Researcher: The target is a DUF2971 domain-containing protein from Pseudomonas.

Target sequence: MDENGVARVYHFCSTKYGLENIRNRRLKIATIMELNDPFELLAYDLNKQELRRVAKELKVTFADKFGLICFSRSFRSPVQWAHYGDKHKGICLGFDIDKEALHKISYTSARKRIENDNLSKDNAYNWFLEFLTTKHRSWSYEKEERLMKRLDTCERAGVLYFSKFCEAMKLQQVIVGCESNVSGAELRDALGEELREVSIFKVRPAFSKFEMVRNKSIAL

Starting minibinder sequence: PIEGETPEERRRRRRRVGRRAARRFRRRVDEFFARDSGLTDEEKGVQFMEAFLDYLATVIANL

This is the structural model for those sequences.
Amino acid sequence: MDENGVARVYHFCSTKYGLENIRNRRLKIATIMELNDPFELLAYDLNKQELRRVAKELKVTFADKFGLICFSRSFRSPVQWAHYGDKHKGICLGFDIDKEALHKISYTSARKRIENDNLSKDNAYNWFLEFLTTKHRSWSYEKEERLMKRLDTCERAGVLYFSKFCEAMKLQQVIVGCESNVSGAELRDALGEELREVSIFKVRPAFSKFEMVRNKSIAL
Amino acid sequence: PIEGETPEERRRRRRRVGRRAARRFRRRVDEFFARDSGLTDEEKGVQFMEAFLDYLATVIANL
Repeated sequence: MDENGVARVYHFCSTKYGLENIRNRRLKIATIMELNDPFELLAYDLNKQELRRVAKELKVTFADKFGLICFSRSFRSPVQWAHYGDKHKGICLGFDIDKEALHKISYTSARKRIENDNLSKDNAYNWFLEFLTTKHRSWSYEKEERLMKRLDTCERAGVLYFSKFCEAMKLQQVIVGCESNVSGAELRDALGEELREVSIFKVRPAFSKFEMVRNKSIAL
Repeated sequence: PIEGETPEERRRRRRRVGRRAARRFRRRVDEFFARDSGLTDEEKGVQFMEAFLDYLATVIANL
């Protein structure tokens, strides 16, 4: 991981969607409305009906103009392979992405109060970011980083939006789940000549820790 | 807070203010993202943020 300019981040998916992503050199962009955490954009105490309406309007209006791609800082979490890697049968794509383009999720145990002393132009950016990048600490295993995109700058296919691989989002690894049946030949075919330098490896449960590690006894 | 306002009048005012502010927020965002707005990519992000903050501030000021 390049600490000074580039981060290695990981995107879990099914084998089917992973192969489609590789073949088409792109990742699907999700809207905030598609995320499965009901507390998305609800990082603040919303005990007043008027504030709940504001939060709803923010979600809808943001989703109309912006989307995001969710990454993790690690491929090692068994929980992520279970939830986002098709129950360990999928794949995980490792990307190098400019650090300035990524927003790290803050994990907290308490929702903040919304009061007038938080609302100044000096605090506006931090206030807005907290709305977009805060989750309950029970999600901290995700080690989530978000790439946010304006939809009007993205490739469109029907009702879906995509972000193309490029120097700013560069595929470096294809990591295969421990229960996956995908072959090296299928992966190399999807990568093609252009992406022949992308590394491929399968993971296994570590022998002494609760994490997934490279399985050096399997060549793909 | 408005002096002499009944609880019912306060609820009605807050609802009216909230709906008006929400419409203004959506309208401003649509204007900033119109292709003839003249705004850069970064400016659109900043304008979205400021429009939302204005919306929130309006609602809080009328609670």

Modeller: Every structure and binding outcome here comes from prediction, and none from measurement.

Researcher: What does M49F do in the binder's second helix?

Modeller: It is predicted to improve binding greatly, and becomes the working design. Met49 lies against the target's Tyr125 and Phe128. Phe49 leaves Tyr125, keeps Phe128 and adds Leu58, Ala124, Trp127 and Phe131. A broad, rigid ring probably fills this hydrophobic, aromatic pocket better than a flexible methionine.

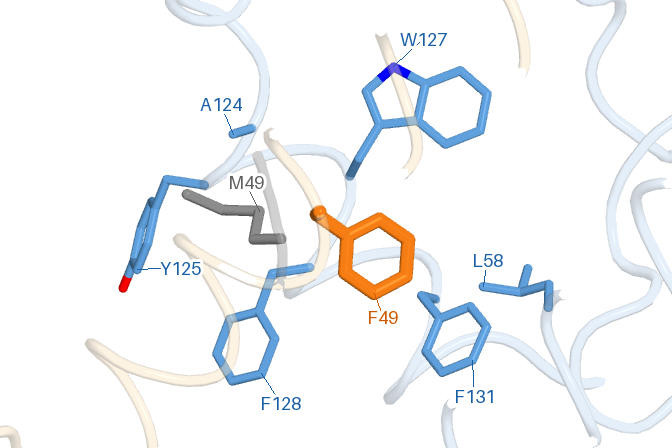
M49F beside target Leu58, Ala124, Tyr125, Trp127, Phe128 and Phe131, with the old side chain gray, the new one orange and target residues blue. Throughout, dashed lines are the polar contacts of just the one model drawn; the description keeps to bonds found in a majority of the models.

Researcher: What about V29E/F33Y/G45V/Y55I, across both helices?

Modeller: This mutant is predicted to bind far worse, and has no reliable placement on the target. In the working design, Val29 touches target Thr61 and Lys65, Phe33 meets Lys65 and Phe66, Gly45 sits near Phe66 and Phe128, and Tyr55 covers Val54 and Glu57. Without new contacts to compare, no single substitution can be blamed.

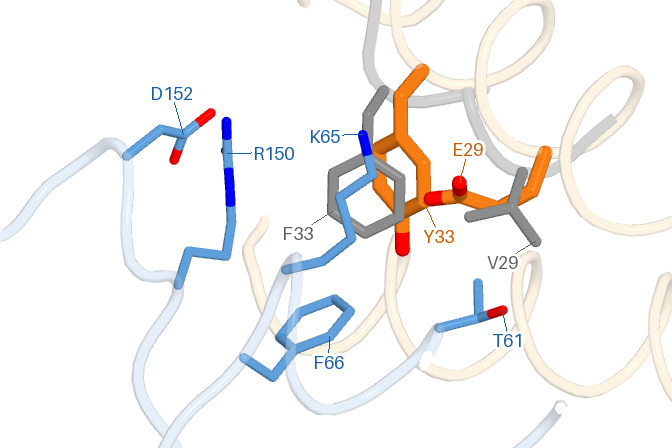
V29E and F33Y with target Thr61, Lys65, Phe66, Arg150 and Asp152.

Researcher: And R15M, in the first helix?

Modeller: The modelled interaction gets weaker. Arg15 rests against the target's Arg53 despite their shared positive charge, while Met15 only grazes it. Elsewhere, binder Asp41 loses contact with target Lys149 and a hydrogen bond to the Arg150 backbone. Lost packing may outweigh the relief from repulsion, so Arg15 stays.

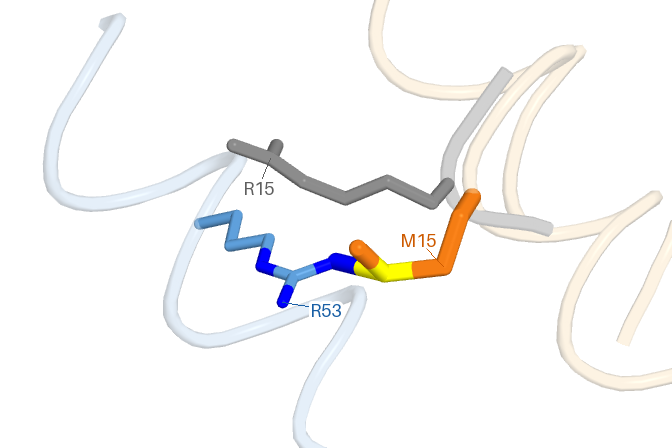
R15M beside target Arg53.

Researcher: How does L63F fare, at the binder's C-terminus?

Modeller: It is predicted to be very harmful. Leu63 touches target Lys48 and Glu50, and Phe63 keeps both while adding Leu51. The contacts don't explain the drop, but an extra hydrophobic contact is evidently no guarantee of a better prediction. The leucine stays.

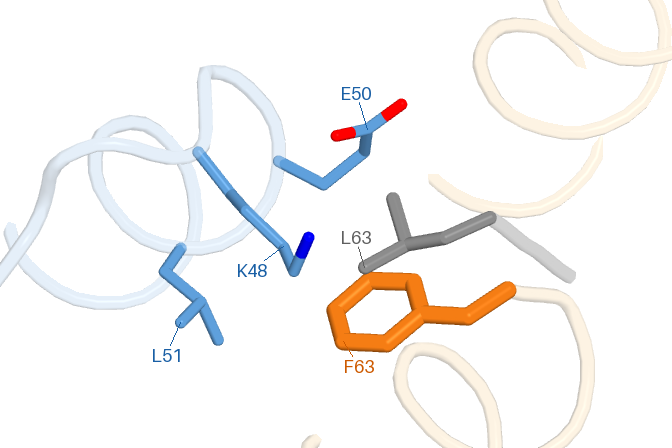
L63F with target Lys48, Glu50 and Leu51.

Researcher: What happens with R26Y, in the first helix?

Modeller: It is predicted to destabilize the complex severely. Arg26 forms a salt bridge with the target's Glu57. Tyr26 hydrogen-bonds to that glutamate and also touches Thr61, but carries no charge, and binder Ala22 loses its own contact with Glu57. This acidic spot seems to favor a positive partner, and the working design keeps its arginine.

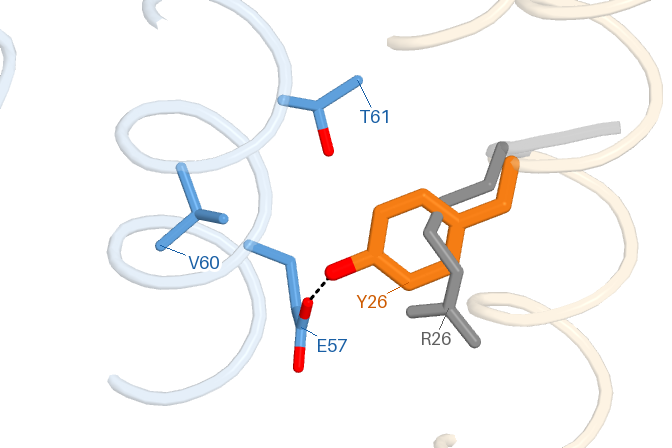
R26Y with target Glu57, Val60 and Thr61.

Researcher: What does F49L do?

Modeller: Predicted binding gets much worse, so Phe49 remains. Leu49 touches only the target's Tyr125 and Phe128, as the original methionine does, giving up Leu58, Ala124, Trp127 and Phe131. Being hydrophobic appears insufficient here without the ring's reach and shape.

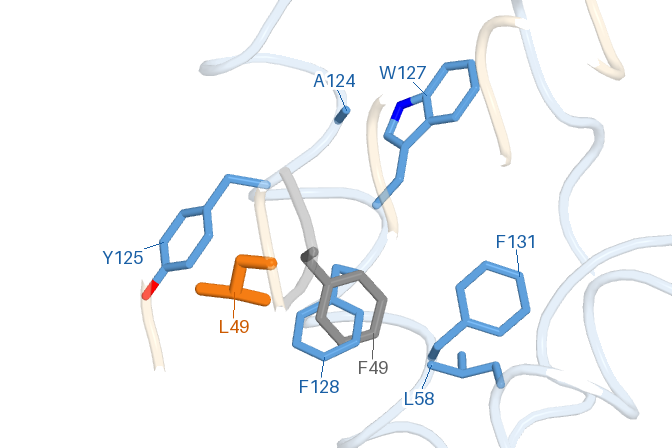
F49L with target Leu58, Ala124, Tyr125, Trp127, Phe128 and Phe131.

Researcher: And the combination T6S/D41A/K44M/A57R?

Modeller: The modelled interaction gets stronger, and this mutant becomes the working design. Position 6, in a loop, makes no lasting target contact either way. The rest lie in the second helix. Ala41 gives up the aspartate's salt bridge and hydrogen bond with target Arg150, but keeps Lys149 and gains Met148. Met44 lies against Phe66 and Arg150 as the lysine does, without putting a positive charge beside that arginine. Arg57 keeps the alanine's contact with target Leu119 and adds a hydrogen bond to its backbone. Reduced repulsion or the new bond could help, but the credit belongs to the group.

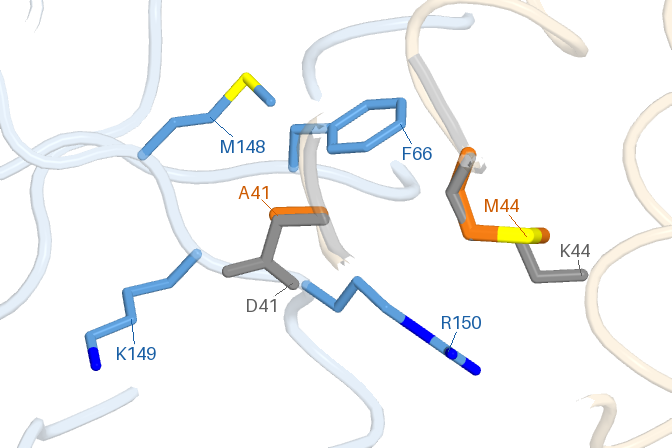
D41A and K44M with target Phe66, Met148, Lys149 and Arg150.

Researcher: What about F33Y alone, in the first helix?

Modeller: It is predicted to be harmless, but no improvement, so Phe33 stays. The phenylalanine rests on target Lys65, Phe66 and Arg150. Tyr33 touches Lys65 and Asp152, hydrogen-bonding to the Asp152 side chain and the backbones of Lys65, Leu151 and Asp152. Those bonds may merely offset lost packing and the cost of taking polar groups out of water. This also suggests that F33Y alone doesn't account for the result of V29E/F33Y/G45V/Y55I.

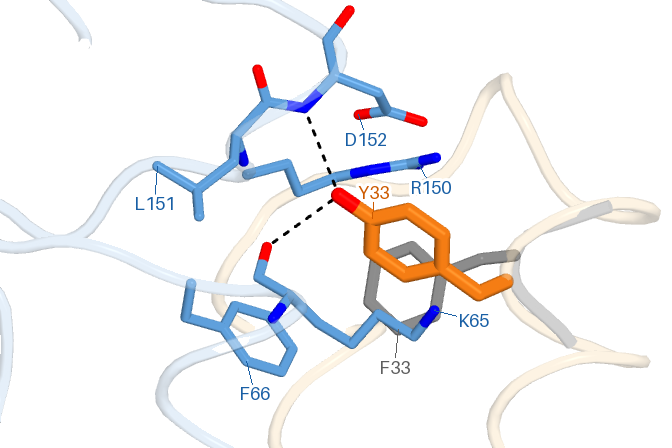
F33Y with target Lys65, Phe66, Arg150, Leu151 and Asp152.

Researcher: How does L39W/G45Y/F49M/L56P compare?

Modeller: It is predicted to impair binding greatly, and is set aside. In the loop before the second helix, Trp39 loses the leucine's backbone hydrogen bond to target Arg150. Tyr45 reaches well beyond the glycine, to target Phe62, Tyr125, Phe128, Leu129, Leu132 and Met148, but Met49 retreats to Tyr125 and Phe128. Pro56 trades the leucine's contact with target Ile114 for Val54, and proline tends to disrupt helices. Any of these changes could contribute.

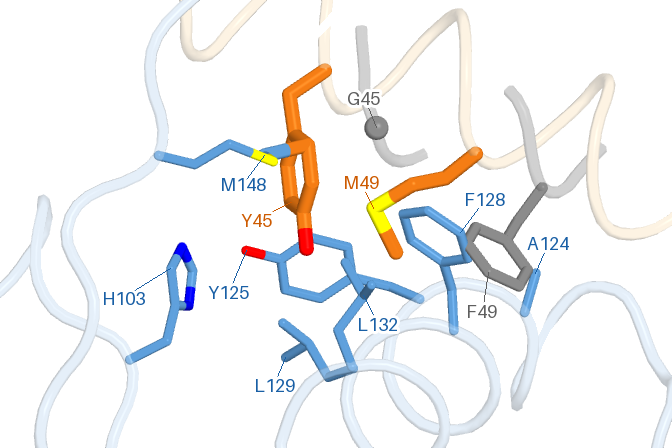
F49M and G45Y with target His103, Ala124, Tyr125, Phe128, Leu129, Leu132 and Met148.

Researcher: What comes of F33A/V46T/F49R/L63Q?

Modeller: The mutant is predicted to bind worse, and the working design stands. Ala33 loses packing against target Phe66 and Arg150, though its backbone hydrogen-bonds to the latter. Thr46 loses the valine's contact with Tyr125, and Gln63 only brushes Lys48, Glu50 and Asn116. Arg49 touches just Tyr125 and Phe128, bringing a charge to the edge of a hydrophobic pocket. Each substitution sheds nonpolar contact, a plausible shared cause.

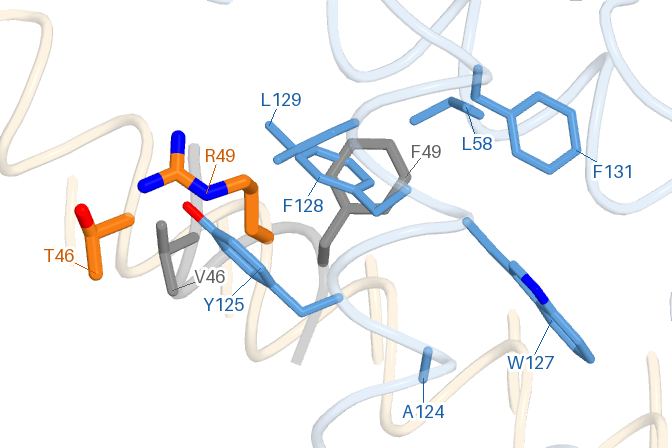
F49R and V46T with target Leu58, Ala124, Tyr125, Trp127, Phe128, Leu129 and Phe131.

Researcher: And R14K/V29A/E42R/F48A?

Modeller: The modelled interaction gets far weaker, so none is kept. In the first helix, Lys14 loses the arginine's salt bridge to target Glu50, and Ala29 hardly reaches Thr61 and Lys65. In the second, Arg42 hydrogen-bonds to the target's Glu100 backbone, replacing the glutamate's bond to His103 and its packing against His103 and Phe128. Phe48 spans target Leu58, Thr61, Phe62 and Phe66, whereas Ala48 retains only Phe62. Emptying that hydrophobic site is a likely cost, though it isn't tested separately.

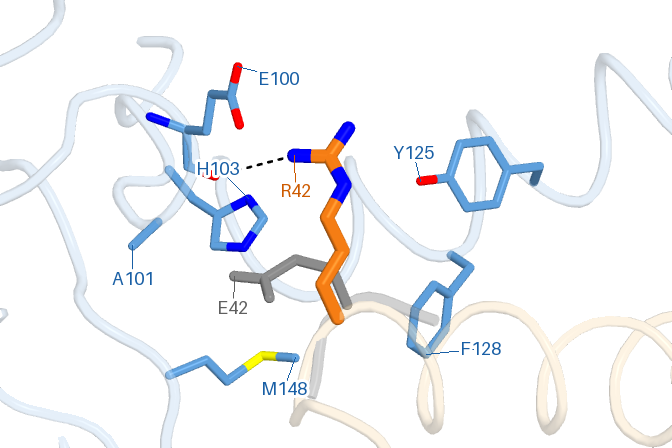
E42R with target Glu100, Ala101, His103, Tyr125, Phe128 and Met148.

Researcher: What about R26Y/F33E/F48E/R57M?

Modeller: It is predicted to destabilize the complex greatly, leaving no trustworthy binding arrangement, and is dropped. R26Y removes the charge facing target Glu57, and is already unfavorable alone in the earlier working design. Glutamates replace both rings that touch target Phe66, and methionine cannot reproduce the side-chain hydrogen bond from Arg57 to the Leu119 backbone. Putting charges against a hydrophobic surface could be costly, but the individual effects are unresolved.

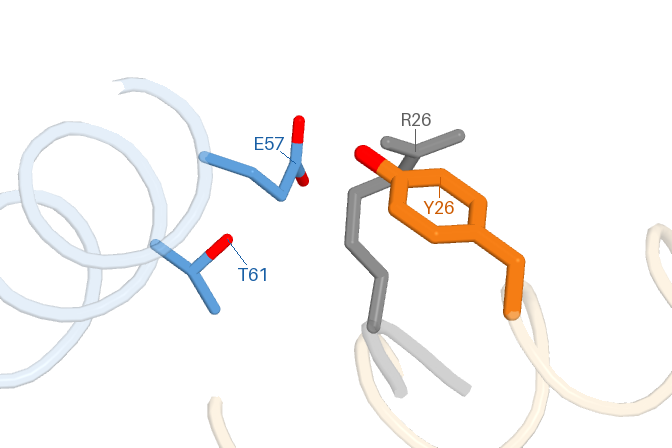
R26Y, with the mutant laid onto the earlier design's pose, beside target Glu57 and Thr61.

Researcher: What does V46F do in the second helix?

Modeller: Predicted binding is about the same, so Val46 stays. The valine touches target Tyr125, and Phe46 adds Ala124. This position seems to have room for a ring without offering the reward seen at position 49.

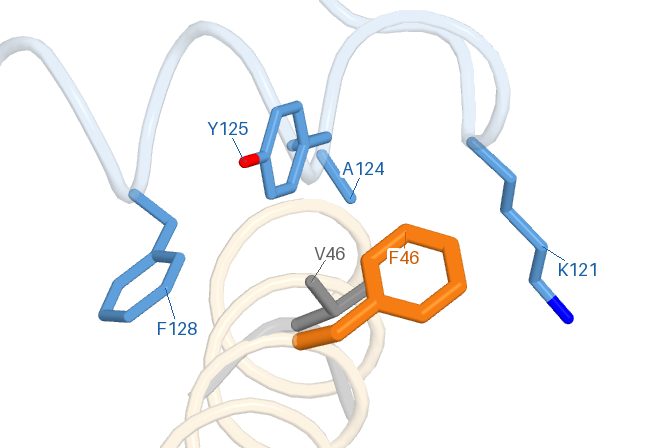
V46F with target Lys121, Ala124, Tyr125 and Phe128.

Researcher: How about R57K?

Modeller: The modelled interaction is essentially unchanged, and Arg57 is retained. Lys57 still lies against the target's Leu119 but lacks the hydrogen bond to its backbone. That bond therefore appears dispensable, and is an unlikely explanation for the gain from T6S/D41A/K44M/A57R.

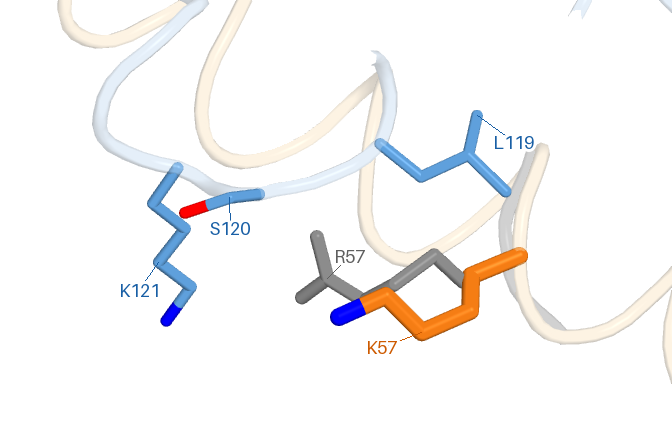
R57K with target Leu119, Ser120 and Lys121.

Researcher: And D30W, in the first helix?

Modeller: It is predicted to be neutral, and is not adopted. Asp30 forms a salt bridge with target Lys65 but also sits near the like-charged Asp64. Trp30 gives up both and only skims Lys65. The attraction and repulsion may roughly cancel.

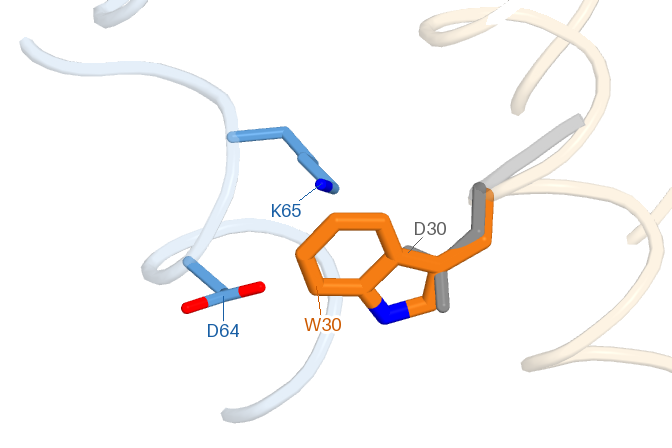
D30W with target Asp64 and Lys65.

Researcher: What does F49L do in the current working design?

Modeller: It is predicted to impair binding, though less sharply than before. Leu49 now holds target Ala124, Trp127 and Phe128, but again misses Leu58 and Phe131, and binder Leu56 loses its contact with Trp127. Of the residues tried at position 49, only phenylalanine reaches Leu58 and Phe131, which may explain its advantage.

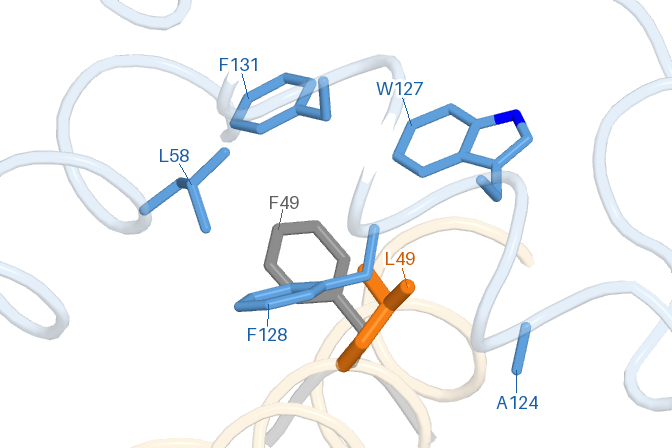
F49L with target Leu58, Ala124, Trp127, Phe128 and Phe131.

Researcher: Which design is best overall?

Modeller: The working design, carrying T6S/D41A/K44M/M49F/A57R. It is predicted to bind far better than the start, with a confidently modelled interface.

Final sequence: PIEGESPEERRRRRRRVGRRAARRFRRRVDEFFARDSGLTAEEMGVQFFEAFLDYLRTVIANL

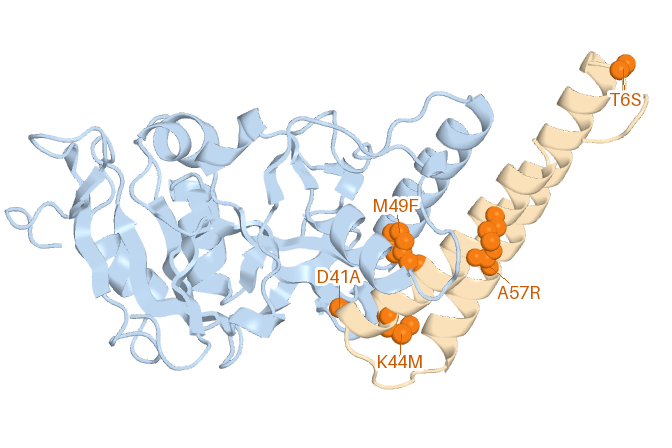
The whole final complex, with the target pale blue, the binder pale orange and the side chains that differ from the start as orange spheres.

Researcher: What does this target want from a binder?

Modeller: The predictions favor a hydrophobic face on the second helix. The clearest preference is phenylalanine at binder position 49, reaching target Leu58, Trp127, Phe128 and Phe131. Beside it, binder Phe48 covers the patch around target Phe62 and Phe66, while Phe52, Leu53 and Leu56 gather around target Trp127, although none of these is tested alone.

Along the first helix, the predictions favor Arg26 opposite target Glu57, and Arg15 over methionine. Binder Arg14 pairs with target Glu50, and Val29 and Phe33 rest against target Lys65. Uncharged Ala41 and Met44 suit the region around target Arg150, at least as part of their combination. There is latitude for tryptophan at binder position 30, tyrosine at 33, phenylalanine at 46 or lysine at 57, each individually and with no predicted gain.

The predictions argue against replacing the ring at 49, losing the positive charge at 26, or exchanging Leu63 for phenylalanine. Less directly, they discourage small or charged residues at 48 and proline in the second helix. Added contacts and hydrogen bonds do not reliably help; the clearest predicted gain comes from a side chain that fits the target's aromatic pocket.